# CDR edits to a nanobody against a DUF1858 domain-containing protein

The target was the DUF1858 domain-containing protein from *Veillonella montpellierensis*; the sequence used may be one domain of it.

Target sequence: MKIRKDMPLVEALAVSPVIPEILVNYGMLCLFCNATEGVSVLEACKGHGMTESYVDDMIEDINDYLANITPEELENARDSIYASFNTYHGRM

Starting nanobody (VHH) sequence: QVQLVESGGGLVQAGGSLRLSCAASGSSARMPTVGWYRQAPGKQRELVAAITLLGRTKYADSVKGRFTLSRDNAKNTVYLQMNSLKPEDTAVYYCNVETVRDYWGQGTQVTVSS

Predicted starting complex, target first:
């Protein structure tokens, strides 16, 4: 499954349970503060100060990750991301 | 307000190895994509290697096979392992977190003697 920068943000968030945490770590600190219906991934990212080239690199990183992750690697990645997110996640 | 601290530089003979570290500090610091850059005297700063949040790496052709990036997200630290060092690797090495605004660290000097 892939996400696109022109995709509605809410659709992208539903593609995989790891996507919300990845976006927060890329700098979308409040996924729902600016989430109104109809905004694209690109529009939301630009609202957080990201350039389009930064968003392109982020999208490529996410899609490559989704294409190559095994169930075991997903569980290990969630543990690592989760540890980082526990320190930060509760501040939004 | 991410503060970046480079370390691990020094003087080494050609063929030797060094490991550079890039650590972010500050409250709520994150390091999504981190790039290592180098600048020799009188030259432009050039990208050496980059690692994404999710671990994808890319390397300049001049360092492929000799340099390896890794990261430890729990420690907010990125490591650049430099092997088979050459005199042309001599430079000040900088790390940078790709954000809206670029903030450069002080850099760490790597000197490779022949």
């Amino acid at each position: 499954m892939k996400i696109r920068k022109d995709m509605p943000l809410v659709e992208a968030l539903a593609v995989s349970p790891v996507i919300p945490e990845i976006l927060v770590n890329y700098g979308m600190l409040c996924l729902f503060c600016n989430a109104t219906e109809g905004v694209s991934v690109l529009e939301a990212c630009k609202g957080h100060g990201m350039t389009e080239s930064y968003v392109d690199d982020m999208i490529e990183d996410i899609n490559d990750y989704l294409a190559n992750i095994t169930p075991e690697e997903l569980e290990n990645a969630r543990d690592s991301i989760y540890a980082s997110f526990n320190t930060y996640h509760g501040r939004m | 307000q991410v503060q970046l601290v480079e370390s691990g530089g020094g003087l080494v003979q050609a063929g030797g190895s060094l490991r550079l570290s890039c650590a972010a500090s500050g409250s709520s610091a994150r390091m999504p994509t981190v790039g290592w850059y180098r600048q020799a005297p009188g030259k432009q700063r050039e990208l050496v290697a980059a690692i994404t949040l999710l671990g994808r790496t890319k390397y300049a052709d001049s360092v492929k096979g000799r340099f390896t990036l890794s990261r430890d997200n729990a420690k907010n630290t990125v490591y650049l392992q430099m092997n088979s060092l050459k005199p042309e690797d001599t430079a000040v090495y900088y790390c940078n977190v790709e954000t809206v605004r670029d903030y450069w660290g002080q850099g760490t000097q790597v000197t490779v003697s022949s």

All structures and outcomes below were computed, not measured: each change in binding reflects how a structure prediction model scored that mutant's interface. Residues are numbered sequentially along each chain.

## R30->K/L53->A

The R30->K/L53->A mutant was predicted to bind the target far worse. In the starting design, binder R30 in CDR1 hydrogen-bonded to the backbone of target V24 and lay against target N25 and Y88. Binder L53 in CDR2 covered target N25 and Y26. The model found no reliable placement for the mutant, so its new contacts are unknown. Alanine is much smaller than leucine and may have left part of that surface uncovered, but the two edits were not separated.

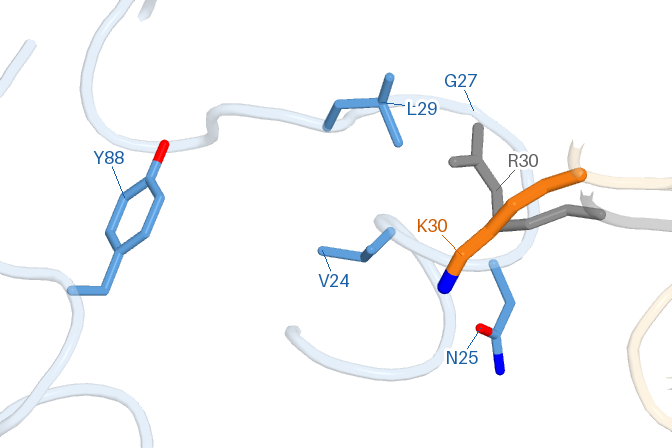
Close-up of R30->K with target residues V24, N25 and Y88; the old side chain is gray, the new one orange and the target's residues blue. Dashes in these pictures mark polar contacts in a single prediction; the text follows the consensus of the predictions, so the two can differ.

## R56->H/V100->P

Relative to the running best, still the starting design, R56->H/V100->P made the modelled interaction with the target far weaker. Binder R56 in CDR2 had formed salt bridges with target E60 and D64 and also touched D61. Binder V100 in CDR3 had no steady contact. The mutant's pose was not resolved with confidence. Histidine is largely uncharged at neutral pH, so weaker attraction to this acidic patch is a plausible cause.

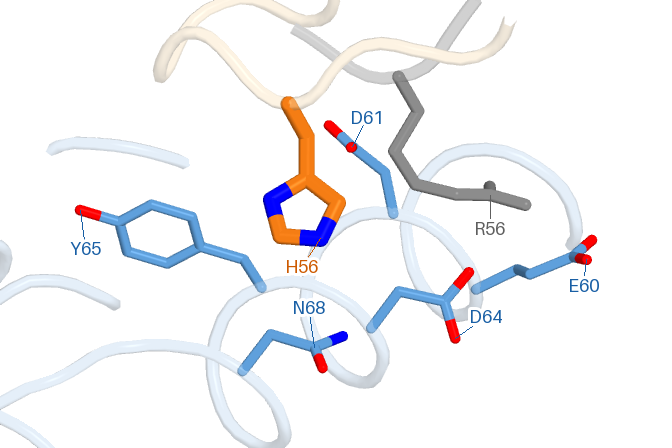
Close-up of R56->H with target residues E60, D61 and D64.

## L53->F/L54->F

With L53->F/L54->F in place, binding to the target dropped sharply, per the model. These neighbors sit in CDR2. Binder L53 had covered target N25 and Y26, while L54 had packed among target I22, D61, I62 and Y65 and made a backbone hydrogen bond to D61. No trustworthy pose emerged for the mutant. Phenylalanine is also hydrophobic but bulkier, so the pair may have been too large for the space available.

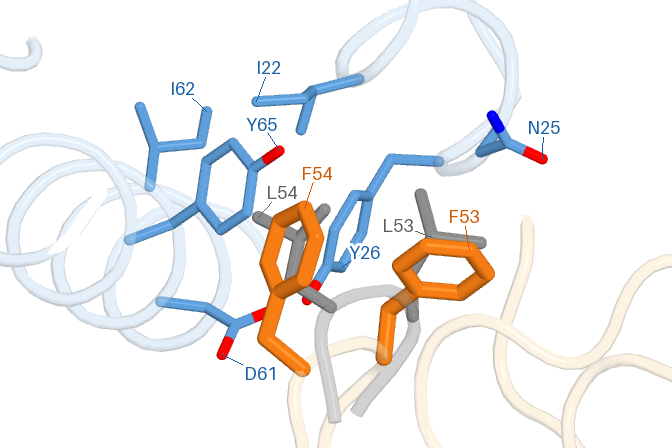
Close-up of L53->F and L54->F with target residues I22, N25, Y26, D61, I62 and Y65.

## L53->F/V100->L

The L53->F/V100->L mutant was predicted to bind the target far worse. Here binder L54 was left intact, and L53->F was paired instead with an edit in CDR3. Leucine replaced a valine that had made no steady contact, whereas L53 had rested on target N25 and Y26. The model again gave no dependable placement. The extra bulk at position 53 may have mattered, though the pairing leaves this open.

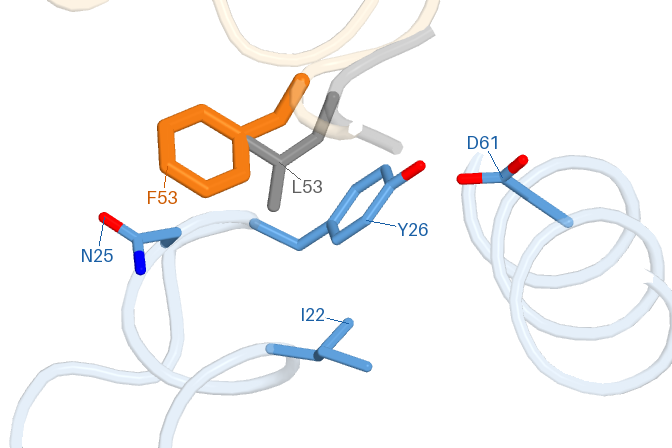
Close-up of L53->F with target residues I22, N25, Y26 and D61.

## S27->T/L54->W

Relative to the running best, S27->T/L54->W made the predicted interaction far weaker. Binder S27 in CDR1 had no steady contact with the target. Binder L54 in CDR2 had sat against target I22, D61, I62 and Y65, with its backbone bonded to D61. The mutant's contacts could not be assigned with confidence. Tryptophan is much larger than leucine and may have fitted poorly among those residues.

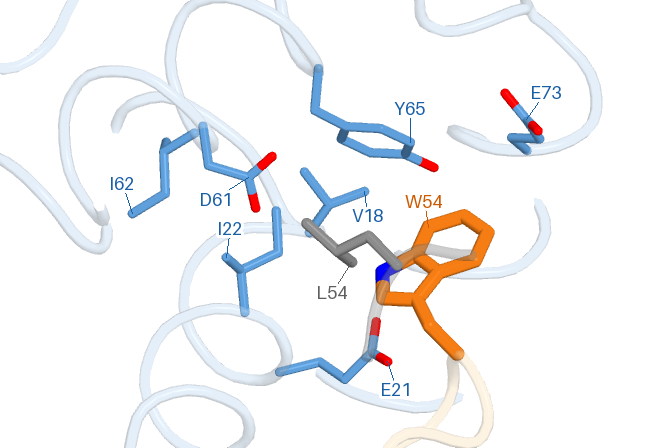
Close-up of L54->W with target residues I22, D61, I62 and Y65.

## R56->I/V100->P

With R56->I/V100->P, binding to the target fell steeply, per the model. The edit in CDR2 replaced the arginine that had paired with target E60 and D64; the edit in CDR3 again put proline where valine had made no steady contact. The model did not settle on a pose. Isoleucine carries no charge and cannot form those salt bridges, a likely part of the loss.

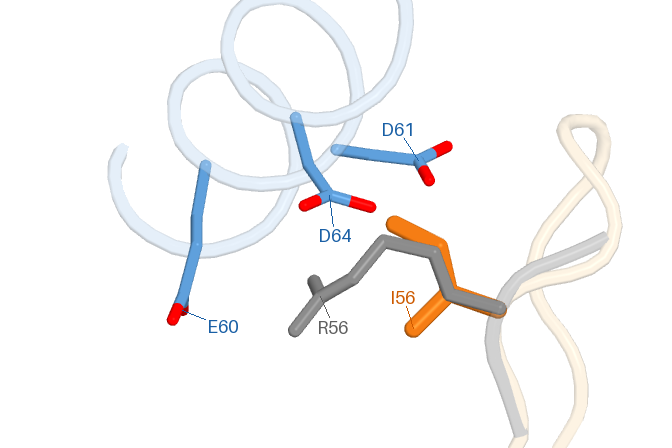
Close-up of R56->I, laid onto the earlier design's pose, with target residues E60, D61 and D64.

## R30->K/V100->P

The R30->K/V100->P mutant was predicted to bind the target better, and it became the running best. In CDR1, binder K30 kept its contact with target N25 but lost those of R30 with V24 and Y88. In CDR3, binder P100 now lightly met target Y26, H48, G49, M50 and Y54, where V100 had made no steady contact. Those new CDR3 contacts may have helped, but the edits were made together. Both had also appeared in much weaker mutants, which suggests that their partners there did much of the harm.

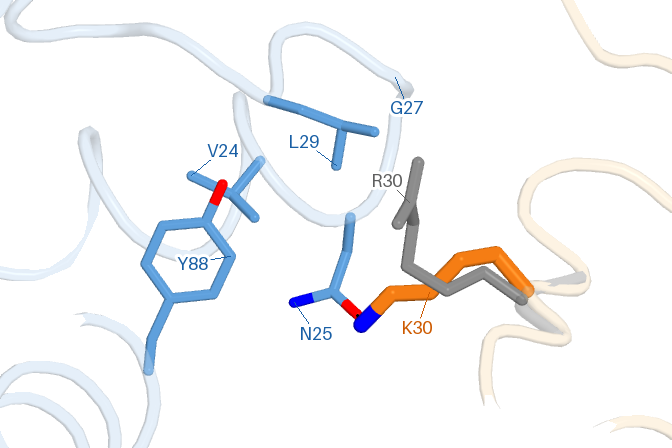
Close-up of R30->K with target residues V24, N25 and Y88.

## P32->I/L53->I

Relative to the running best, now carrying K30 and P100, P32->I/L53->I made the modelled interaction far weaker. Binder P32 in CDR1 had packed against target Y26, and L53 in CDR2 against N25 and Y26. No confident placement was obtained. Both replacements were hydrophobic, so a loss of greasy character does not explain the result, and the old contacts offer no clearer reason.

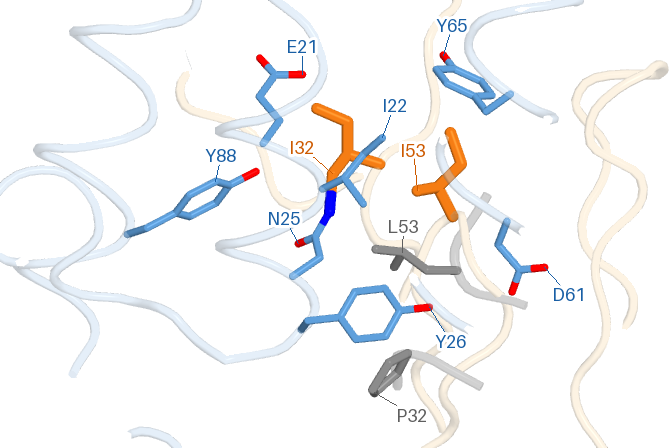
Close-up of P32->I and L53->I with target residues N25, Y26 and Y88.

## L53->W/E98->R

With L53->W/E98->R, predicted binding to the target dropped sharply. Binder L53 in CDR2 had covered target N25 and Y26. Binder E98 in CDR3 had touched target Y54 while lying near D57, which has the same negative charge. The mutant's pose remained uncertain. Arginine would have removed that like-charge pairing, yet any benefit did not show. Tryptophan's size may have been a problem at position 53.

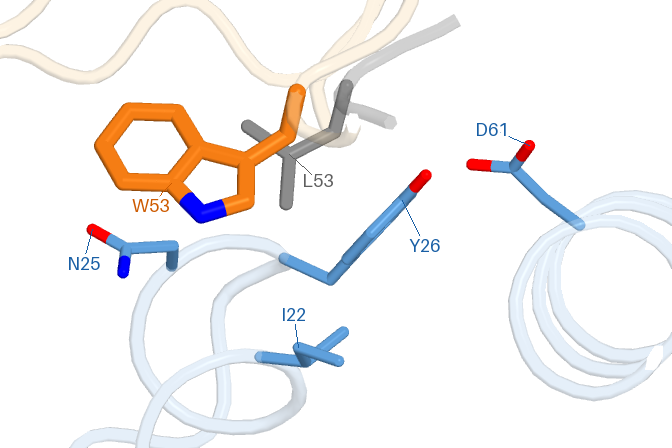
Close-up of L53->W with target residues I22, N25, Y26 and D61.

## T52->S/L54->E

The T52->S/L54->E mutant was predicted to bind the target far worse. Both positions lie in CDR2. Binder T52 had hydrogen-bonded to target D61, and L54 had packed on I22, D61, I62 and Y65. The new contacts could not be read reliably. Glutamate would have put a negative charge beside D61 and among hydrophobic residues, a plausible source of the loss, although T52->S was not tested alone.

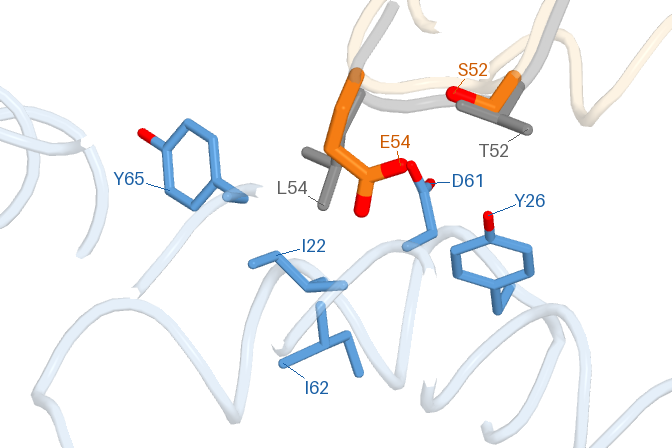
Close-up of T52->S and L54->E, laid onto the earlier design's pose, with target residues I22, Y26, D61, I62 and Y65.

## P32->L/P100->F

Relative to the running best, P32->L/P100->F made the computed interaction far weaker. Binder P32 in CDR1 had rested on target Y26, and P100 in CDR3 had lightly met target Y26, H48, G49, M50 and Y54. The model offered no firm pose for the mutant. Both replacements were hydrophobic, and the earlier contacts do not show why they failed or which mattered more.

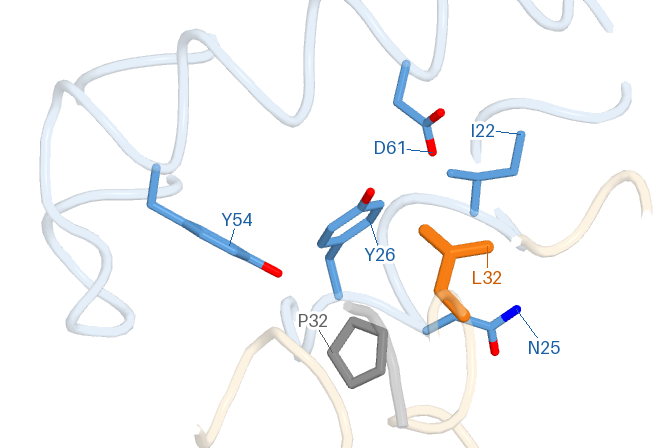
Close-up of P32->L with target residues N25, Y26 and Y54.

## L53->R/E98->Y

With L53->R/E98->Y, binding to the target fell steeply, per the model. This time the pose could be read, and it had shifted. In CDR2, binder R53 only grazed target E21, I22, N25, D61 and Y65. In CDR3, binder Y98 contacted target Y26, Y54 and D57 and hydrogen-bonded to D57. Binder P32 moved from target Y26 to N25, and K30 lost N25. The hydrogen bond to D61 passed from binder T52 to T33, while L54 gained D64. Replacing a hydrophobic leucine with a charged arginine may have cost more than the CDR3 contacts returned.

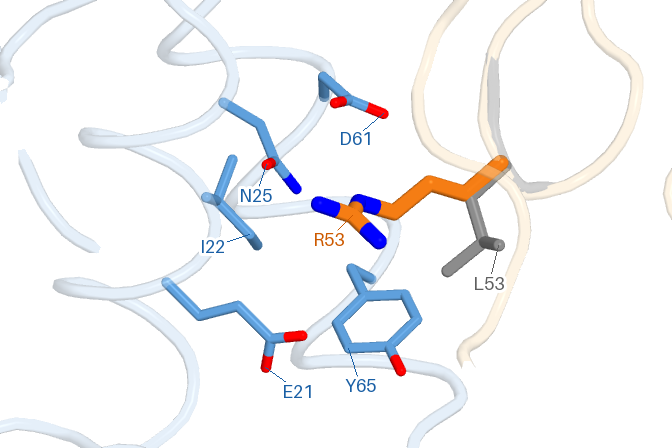
Close-up of L53->R, with the old binder laid onto the new pose, and target residues E21, I22, N25, D61 and Y65.

## E98->Y/P100->I

The E98->Y/P100->I mutant was predicted to bind the target far worse. Both edits fell in CDR3, where binder E98 had touched target Y54 near D57 and P100 had lightly met Y26, H48, G49, M50 and Y54. No reliable pose was found. Tyrosine removed the like charge near D57 without rescuing the mutant. The contacts do not say which edit did the damage.

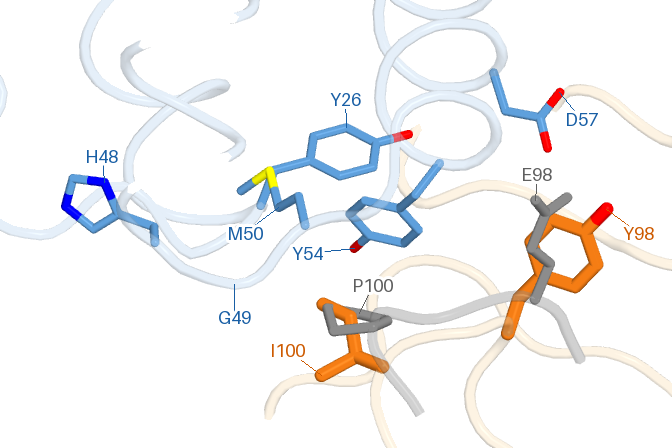
Close-up of E98->Y and P100->I with target residues Y26, H48, G49, M50, Y54 and D57.

## L53->M/P100->K

Relative to the running best, L53->M/P100->K made the predicted interaction far weaker. Binder L53 in CDR2 had covered target N25 and Y26, and P100 in CDR3 had made only light contacts. The model could not place the mutant confidently. Methionine is hydrophobic and close to leucine in size, so bulk alone is a poor explanation at position 53. Lysine's charge in CDR3 may have contributed.

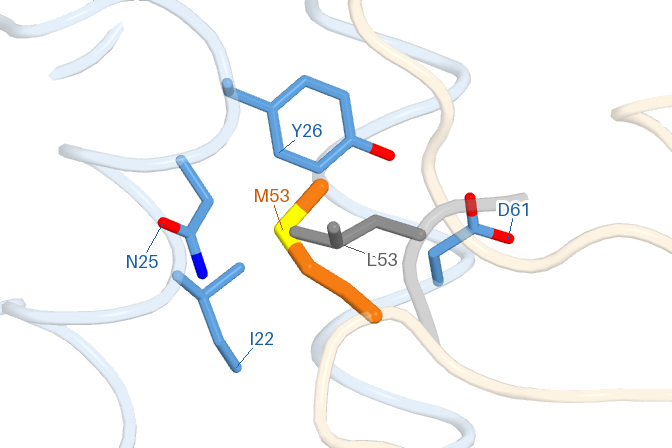
Close-up of L53->M with target residues I22, N25, Y26 and D61.

## K30->T/R56->I

With K30->T/R56->I, predicted binding to the target dropped sharply. Binder K30 in CDR1 had packed on target N25, while R56 in CDR2 had held salt bridges with E60 and D64. The mutant's pose was unresolved. The edits removed two positive charges, and losing the one at position 56, beside acidic residues, is the likelier cause.

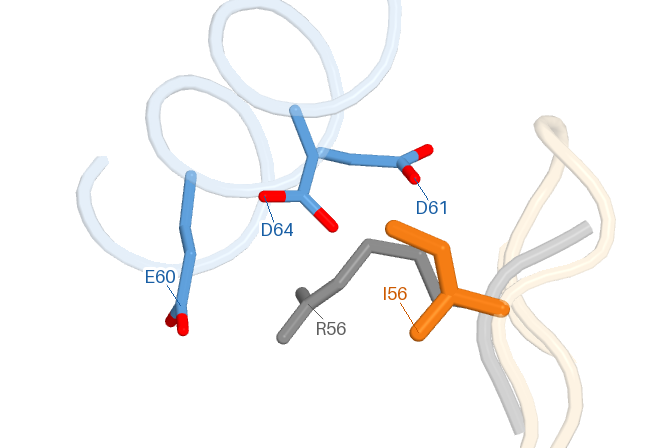
Close-up of R56->I, laid onto the earlier design's pose, with target residues E60, D61 and D64.

## T33->K/I51->L

The T33->K/I51->L mutant was predicted to bind the target far better, and it became the running best. In CDR1, binder T33 had barely met target Y26; K33 packed on Y26, Y54 and D57 and formed a salt bridge with D57. Position 51 in CDR2 had no steady contact before or after. The pose also shifted: binder K30 exchanged target N25 for Y82, M31 gained a backbone hydrogen bond to Y82, L53 reached Y82, and E98 no longer lay near D57. The new opposite-charge pairing probably helped, but the shift and the second edit prevent firm credit.

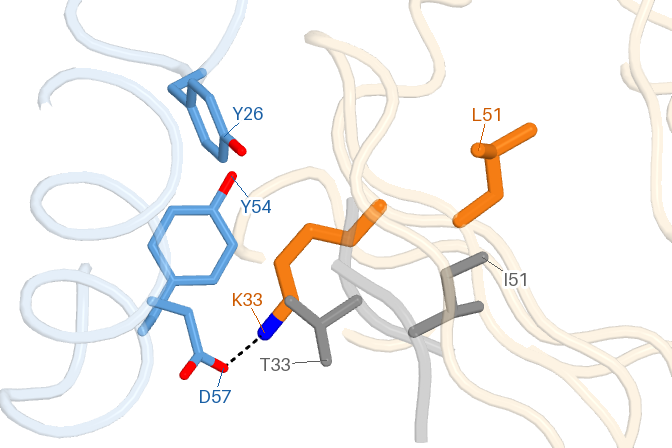
Close-up of T33->K and I51->L with target residues Y26, Y54 and D57.

## T52->W/Y59->S

Relative to the running best, T52->W/Y59->S made the modelled interaction with the target stronger, and this mutant was carried forward. Both edits lay in CDR2. Binder T52 had hydrogen-bonded to target D61; W52 instead packed on Y26, D57 and D61. Binder Y59 had no steady contact, and S59 lightly met M92. Binder K33 lost its contacts with Y26, Y54 and D57, while R56 gained a salt bridge with D57. Binder A49, in the framework, reached M92, and L53 gained a backbone hydrogen bond to D61. Tryptophan's broad aromatic surface may have more than replaced what K33 gave up.

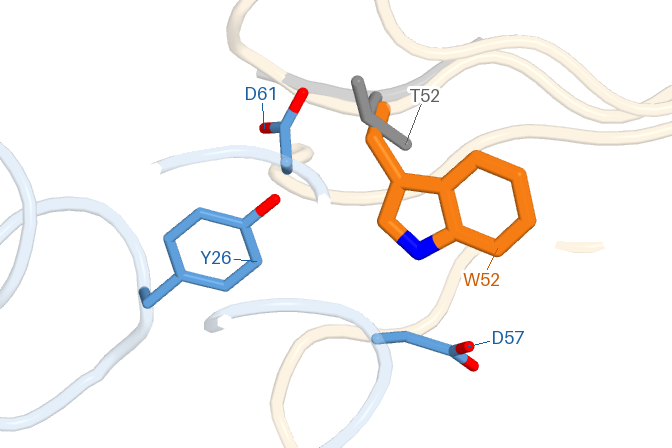
Close-up of T52->W with target residues Y26, D57 and D61.

## L51->F/R56->K

With L51->F/R56->K, binding to the target held about steady, per the model, and the running best was retained. Both edits lay in CDR2. Binder L51 had packed on target Y88; F51 only brushed Y88 and M92. Binder K56 kept the salt bridge with D57, the contacts with E60 and D61 and the backbone hydrogen bond to D61, but lost the salt bridge with E60. Binder K30 also lost its hydrogen bond to N25. Lysine's retained positive charge may explain why so little changed.

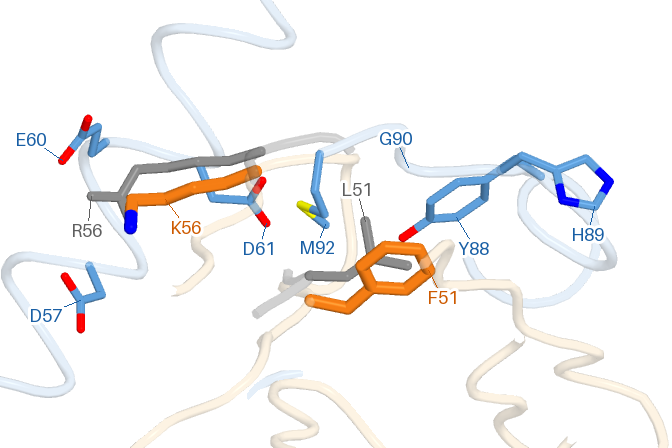
Close-up of L51->F and R56->K with target residues D57, E60, D61, Y88 and M92.

## The best design overall

The T52->W/Y59->S mutant remained the best design, predicted to bind far better than the start. It carried R30->K, T33->K, I51->L, T52->W, Y59->S and V100->P.

Final sequence: QVQLVESGGGLVQAGGSLRLSCAASGSSAKMPKVGWYRQAPGKQRELVAALWLLGRTKSADSVKGRFTLSRDNAKNTVYLQMNSLKPEDTAVYYCNVETPRDYWGQGTQVTVSS

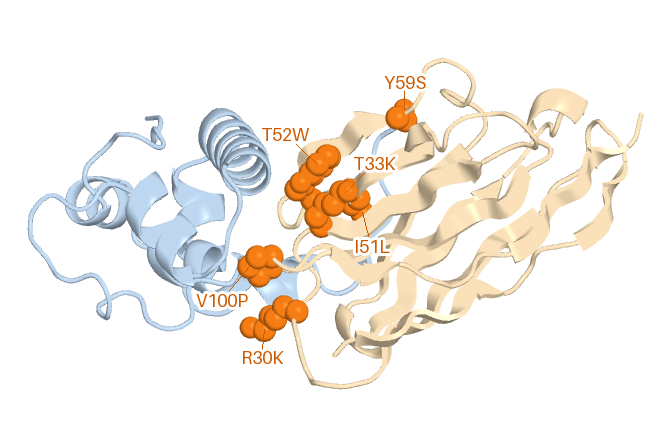
The whole final complex, with the target pale blue, the binder pale orange and the side chains that differ from the start shown as orange spheres.

## What this target wants from a binder

The predictions favor a binder whose CDR2 carries most of the interface. Position 56 should be basic: it faces target D57, E60 and D61, and histidine or isoleucine there always accompanied a large predicted loss, whereas lysine came through about even. Leucine is the safest choice at positions 53 and 54, which meet target N25, Y26 and Y82, and I22, I62, Y65 and F85, respectively. Every replacement tried at either position came with a large loss, although always beside another edit. At 54, larger aromatics and a negative charge are best avoided. At 53, even similar hydrophobic residues failed, for reasons the contacts do not settle.

At position 52, a broad aromatic side chain against target Y26, D57 and D61 is favored, with some doubt because Y59->S accompanied it. In CDR1, proline at 32 suits target Y26 better than the isoleucine or leucine tried. Lysine at 33 looked useful opposite D57, but its contacts disappeared once W52 arrived, so its value in the final design is unclear. In CDR3, proline at 100 is favored near target M50 and Y54, and glutamate at 98 is best left alone, since neither arginine nor tyrosine brought a gain in the combinations tried. Overall, the predictions favor positive charge toward the target's acidic residues, compact hydrophobic side chains at 53 and 54, and caution about changing either leucine.